Engineer: The target is a heavy metal transporter from Cyanobacteriota, possibly a single domain: MKLQLKVPGMTCGGCVNTITQAIRTVDAKATVQGDPKTKIVSVETQASEAAIKDVITAAGYQVAGAKF

The starting antibody Fv, numbered sequentially along each chain, is: VH: QVQLVQSGAEVKKPGSSVKVSCKASGGFDDIYLINWVRQAPGQGLEWMGGIFPIIGKTNYAQKFQGRVTITADKSTSTAYMELSSLRSEDTAVYYCARRLLPGRDDDTDKIVWGQGTTVTVSS VL: QSVLTQPPSASGTPGQRVTISCSGSSSNIGINDVNWYQQLPGTAPKLLIYDNNKRSSGVPDRFSGSKSGTSASLAISGLQSEDEADYYCAAVDFDTNEGVFGGGIKLTVL

This is the structural model for those sequences.
Amino acid sequence: MKLQLKVPGMTCGGCVNTITQAIRTVDAKATVQGDPKTKIVSVETQASEAAIKDVITAAGYQVAGAKF
Amino acid sequence: QVQLVQSGAEVKKPGSSVKVSCKASGGFDDIYLINWVRQAPGQGLEWMGGIFPIIGKTNYAQKFQGRVTITADKSTSTAYMELSSLRSEDTAVYYCARRLLPGRDDDTDKIVWGQGTTVTVSS
Amino acid sequence: QSVLTQPPSASGTPGQRVTISCSGSSSNIGINDVNWYQQLPGTAPKLLIYDNNKRSSGVPDRFSGSKSGTSASLAISGLQSEDEADYYCAAVDFDTNEGVFGGGIKLTVL
């Protein structure tokens, strides 16, 4: 599936790398592109949207539909 | 089902630190989060913070920022919460809770709690 | 002060249906999913409802959860004496990125 998620705390390339690392814990083959200007993370993945949101939140970044 | 076993009760003086452990009995290949939640006597639940052990990222409640440190040791399947500069109002039961991430298709409970660790801060 | 607001107590008689409320805001319940926890006296909390309305493993179907706007509800039908406990709602607050709980509600079964 293809996802576009708003991640307001993604402000730099280091944030993109951390978010990418987190996403790949649930799908090692995911394609991840983050844009710190727009705060949009684009993900191509076999994982569910819920799983992707979970690991973004677990990495310390806000996203709608977050759980703890 | 996974069980979380916490370290024993502690009595501490004001100004000292406490470190509580939380050991998992299984689920070693699972992807999970560990949260720490406390409950003062007669009070409600209060979230302190959590950790994503695979990548080592922590998130702390603002109230505890600077006093709390949450860590995990994957080799022993143990998470730790350390609270420094203790005060009498830190007297509480401290719980760890483990949340599985989605993607499993079994009937395992999504969140499991430890038994709690009583920390008493008194002079 | 808890971020999510729950009444401090509720009561019912066996067989009755009771509804336990939880009031939040657009930054927590309005945008994020709600969990419910049951805490029997002297014990650790136990997950009851996750993702607003899904029962945890082993939870009887007389427990149901719902969410509307910035409020969530836990309904218990066919009330039993063993349902006497404290009940907490929980969610993430989007503005702070913190877990938040309701103040808890003591349910008494008369």

Analyst: All structures here are predicted, and the binding outcomes are computed from them, not measured.

Engineer: The first round is VL V92L. The valine lies against target A66, K67 and F68. What happens?

Analyst: The design ranks far higher and becomes the parent. Leucine touches the same residues, and its extra carbon probably fills the space better. VL N35 and VH K57 gain hydrogen bonds to the backbone of target F68 and A59 respectively, though VL D95 loses one to target Q62.

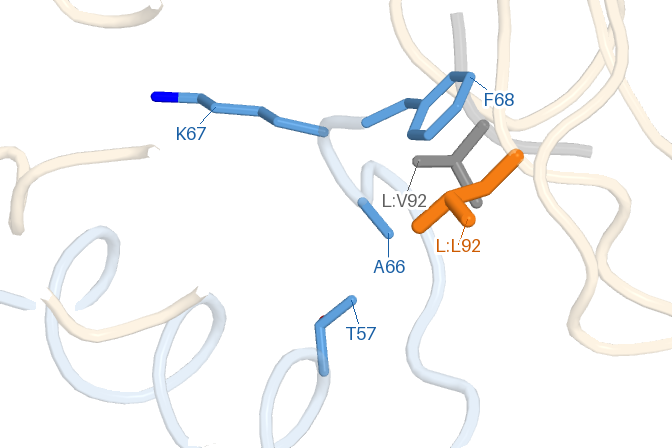
VL V92L beside target T57, A66, K67 and F68, with the old side chain gray, the new one orange and target residues blue. In every panel, a dashed line is a polar contact in that particular model; only those that persist from model to model count as bonds in the text.

Engineer: What about VL G99V, where the glycine only grazes target F68?

Analyst: It is predicted to bind far worse. Valine reaches F68, but VH W47 loses that contact, and VL N32 and VL D33 lose contacts with target A66. The added bulk may crowd the target's tail out of position.

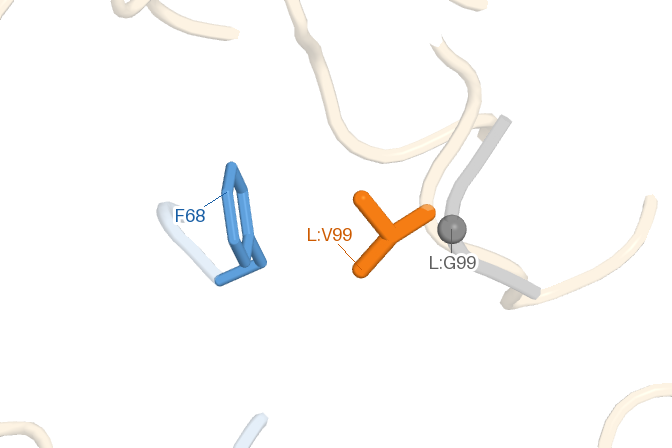
VL G99V with target F68.

Engineer: Next is VH L101I + VL D33Y. The leucine brushes target V26, while the aspartate touches target K67 and shares a backbone hydrogen bond with A66.

Analyst: The pair is predicted to boost binding, and both carry forward into the parent. Isoleucine has no steady target contact. Tyrosine keeps the aspartate's contacts and adds target G65. Its broad ring may cover the tail better, but neither mutation is tested alone.

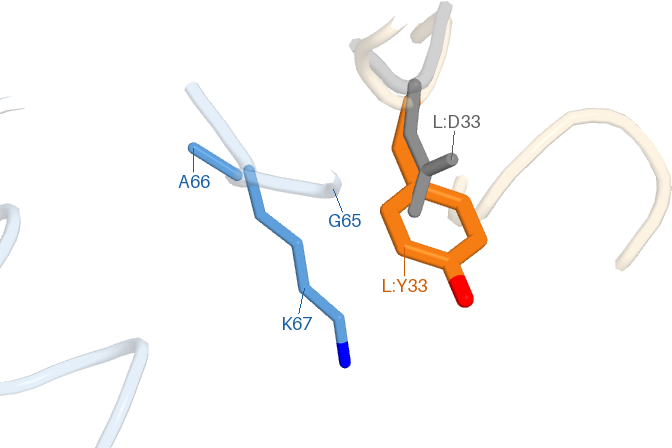
VL D33Y with target G65, A66 and K67.

Engineer: How does VH G103L fare? The glycine's backbone hydrogen-bonds to target D54.

Analyst: It ranks about level, so the parent stays. Leucine hardly reaches D54 and VH Y32 loses packing there, while VH R99 gains a salt bridge to it. These changes may cancel.

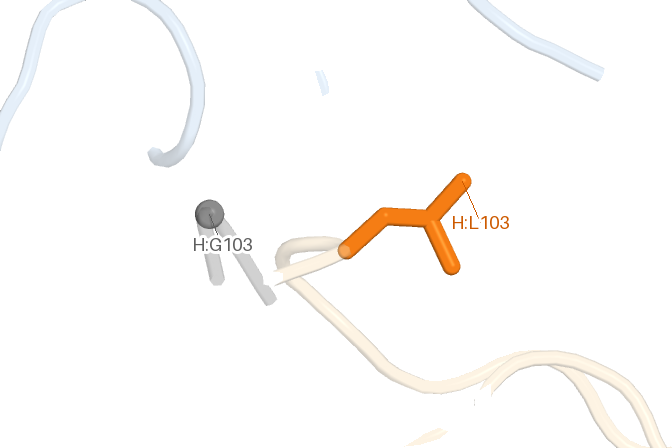
VH G103L, with the old binder laid onto the new pose and no target residue close enough to draw.

Engineer: And VH I55L? The isoleucine rests on target Q21 and A22, in a helix.

Analyst: Predicted binding is essentially unchanged, and the mutation is not kept. Leucine holds both contacts and adds target T25, while VH F52 loses target A22. Either hydrophobic isomer seems to suit this surface.

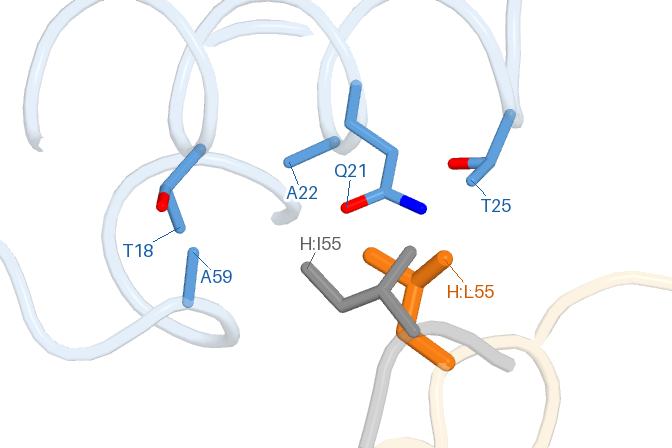
VH I55L with target T18, Q21, A22, T25 and A59.

Engineer: VH F52P replaces a ring that touches target A22, T25, V55, A58 and A59. What follows?

Analyst: This is expected to be a weaker binder. Of those five, proline reaches only A59, and VH K57 shifts toward target G60. Proline is probably too small to span the two helices.

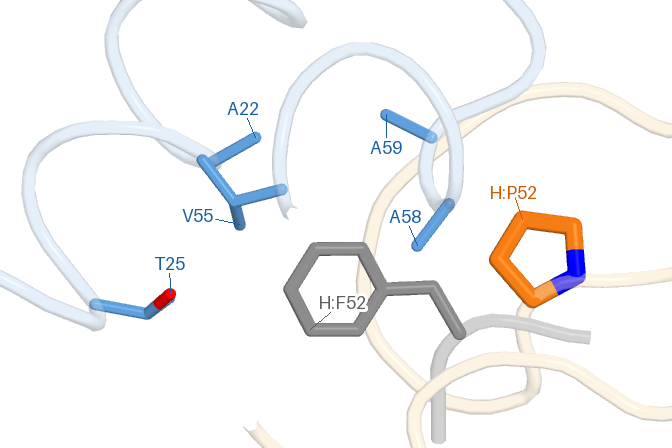
VH F52P with target A22, T25, V55, A58 and A59.

Engineer: What of VL N35V? The asparagine hydrogen-bonds to the backbone of target F68.

Analyst: It is inferior by the score. Valine only skims F68, and VH K57 also loses its hydrogen bond to target A59. The end of the target chain likely needs a polar partner, which valine's side chain cannot be.

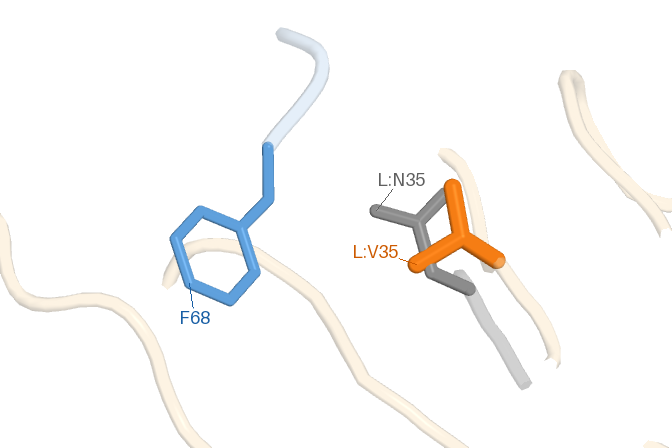
VL N35V with target F68.

Engineer: This round combines VH I55L + VH G103L. In the parent, the isoleucine meets target Q21 and A22, and the glycine bonds to target D54.

Analyst: Together they rank about the same as the parent, which stays. VH L55 again adds target T25. VH L103 trades the D54 bond for contact with target V26 and a backbone hydrogen bond with S48, while VH Y32 loses packing against target D54 and A58. The interface appears rearranged without net benefit.

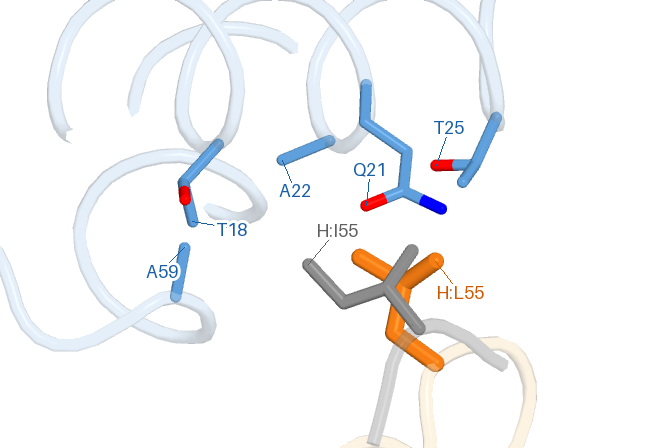
VH I55L among target T18, Q21, A22, T25 and A59.

Engineer: What about VH G103L + VH D109E? The glycine bonds to target D54. The aspartate sits near that residue's like charge and forms a salt bridge with target K67.

Analyst: The ranking hardly moves, and neither is kept. Leucine touches target V26, and glutamate retains the salt bridge without sitting close to D54. Any relief of repulsion may be offset by packing lost at VH Y32 and VH F52.

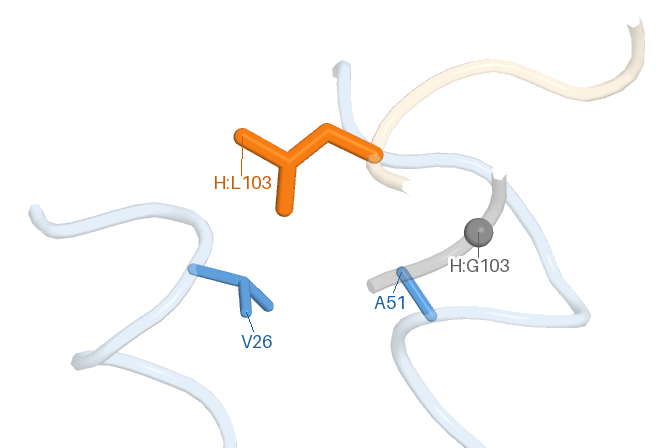
VH G103L with target V26 and A51, the old binder laid onto the new pose.

Engineer: Now VH K57I + VH P102R. The lysine touches target T18 and A59, bonding to the latter's backbone. The proline nestles among target V26, A51, D54 and V55.

Analyst: The pair is predicted to bind about as well, so the parent stands. Isoleucine keeps only packing with A59, and arginine hydrogen-bonds to the V26 backbone. New polar links, from VH N59 to target A58 and VH R99 to target D54, may compensate for the lost contacts.

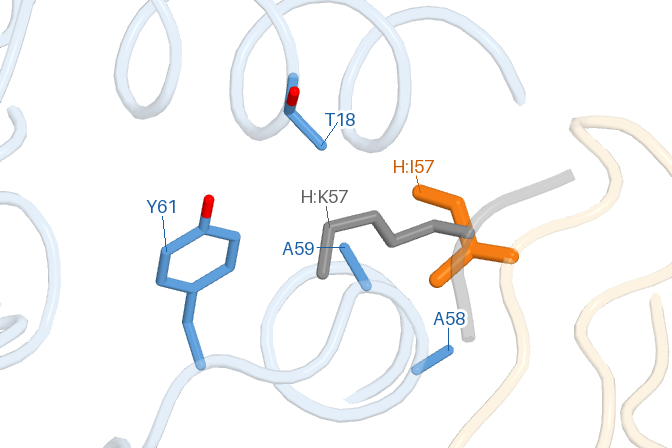
VH K57I with target T18, A58, A59 and Y61.

Engineer: How about VL L92I, where leucine lies along target A66, K67 and F68?

Analyst: It roughly ties by the score, and leucine stays. Isoleucine touches the same three residues. Taken with the valine result, this suggests that size matters more here than branching.

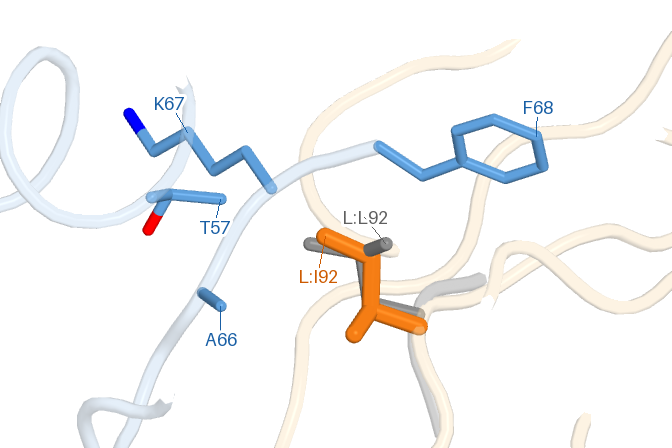
VL L92I with target T57, A66, K67 and F68.

Engineer: Consider VL N32W + VL Y33N. The asparagine hydrogen-bonds to the backbone of target G65 and A66. The tyrosine touches target G65 and K67 and shares a backbone bond with A66.

Analyst: This is predicted to diminish binding greatly. The complex cannot be placed reliably, so there are no new contacts to interpret. Disrupted pairing with the target's tail is plausible, but the two mutations cannot be separated.

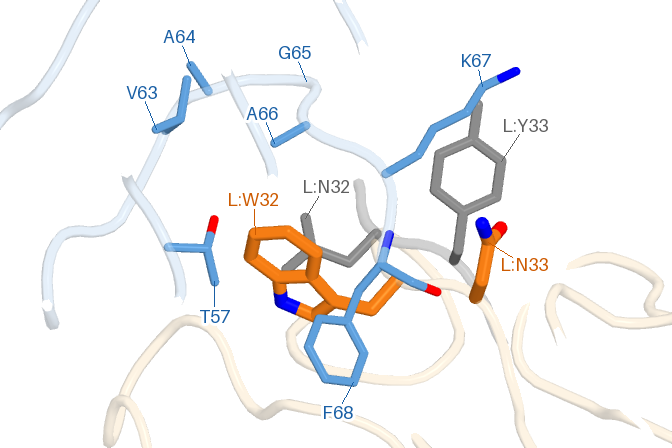
VL N32W + VL Y33N with target T57 and V63 through F68.

Engineer: And VH F52Q + VH P102M? The phenylalanine spans target A22, T25, V55, A58 and A59, and the proline meets target V26, A51, D54 and V55.

Analyst: That design ranks lower. Glutamine makes just a hydrogen bond to T25, and methionine touches only V26. Reduced hydrophobic coverage of the helices is the likely cost, though either mutation could be responsible.

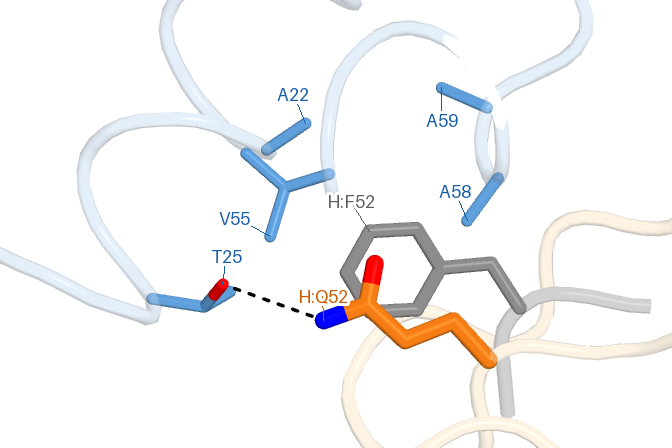
VH F52Q with target A22, T25, V55, A58 and A59.

Engineer: Next comes VH Y32N + VL A91V. The tyrosine hydrogen-bonds to target D54 and leans on it and A58. The alanine scarcely meets target F68.

Analyst: A much weaker binder is expected. Asparagine makes no steady contact, valine still only grazes F68, and VH L33 and VH F52 lose helix contacts. The missing ring, the bulkier valine or both may unsettle the fit.

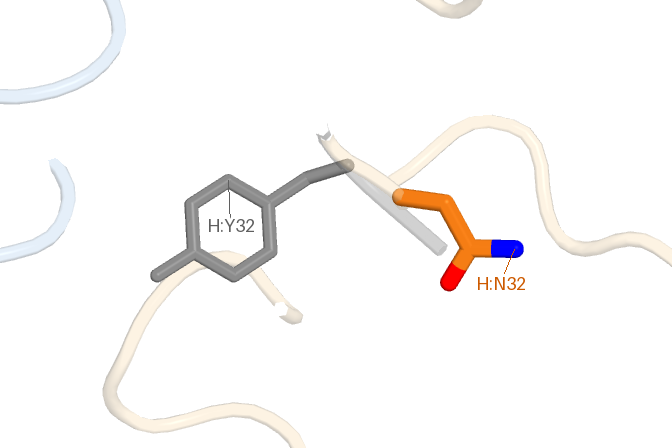
VH Y32N, with the old binder overlaid on the new pose and no target residue within drawing range.

Engineer: What does VL A91W do, replacing that same alanine at the edge of target F68?

Analyst: It ranks far lower. Tryptophan finds no steady target contact, and VH I55, VH K57 and VH N59 lose interactions with target A22, A59 and G60 respectively. Bulk here may shift the docking indirectly, which would also fit the round containing VL A91V.

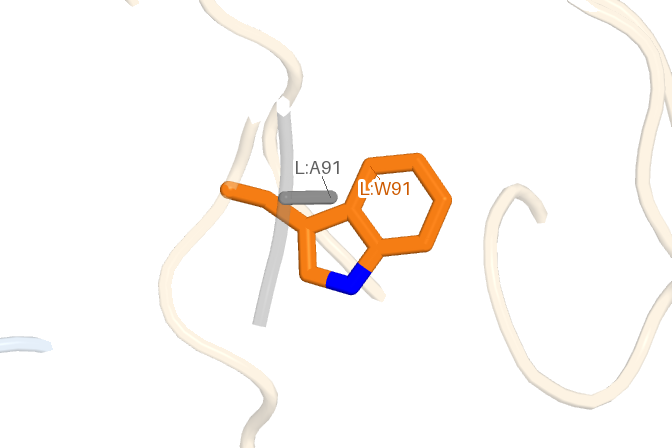
VL A91W, with the old binder laid onto the new pose and no target residue near enough to show.

Engineer: Which design is best overall?

Analyst: The one carrying VL V92L + VH L101I + VL D33Y, which ranks far higher than the start and has a confidently predicted interface: VH: QVQLVQSGAEVKKPGSSVKVSCKASGGFDDIYLINWVRQAPGQGLEWMGGIFPIIGKTNYAQKFQGRVTITADKSTSTAYMELSSLRSEDTAVYYCARRLIPGRDDDTDKIVWGQGTTVTVSS VL: QSVLTQPPSASGTPGQRVTISCSGSSSNIGINYVNWYQQLPGTAPKLLIYDNNKRSSGVPDRFSGSKSGTSASLAISGLQSEDEADYYCAALDFDTNEGVFGGGIKLTVL

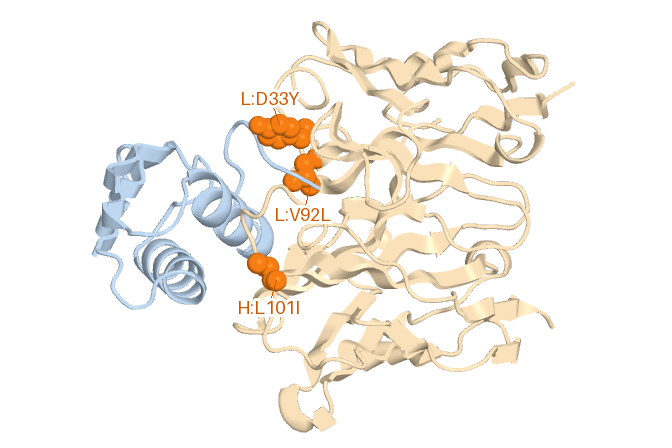
The whole final complex, with the target pale blue, the binder pale orange and side chains that differ from the start as orange spheres.

Engineer: So what does this target want from a binder?

Analyst: Along the target's tail, G65 to F68, the predictions favor hydrophobic packing plus hydrogen bonds to the backbone. That means leucine or isoleucine at VL 92 and a polar asparagine at VL 35. The favored design also has VL N32 and VL Y33 bonding to that backbone, and VL D51 pairing with target K67.

On the helices, they favor a broad aromatic side chain at VH 52, and possibly at VH 32. VH 55, 57, 102, 103 and 109 tolerate some changes without predicted gain. The things to avoid are bulk at VL 91 or VL 99, losing the VH F52 ring, and replacing VL N32 and VL Y33 together with tryptophan and asparagine.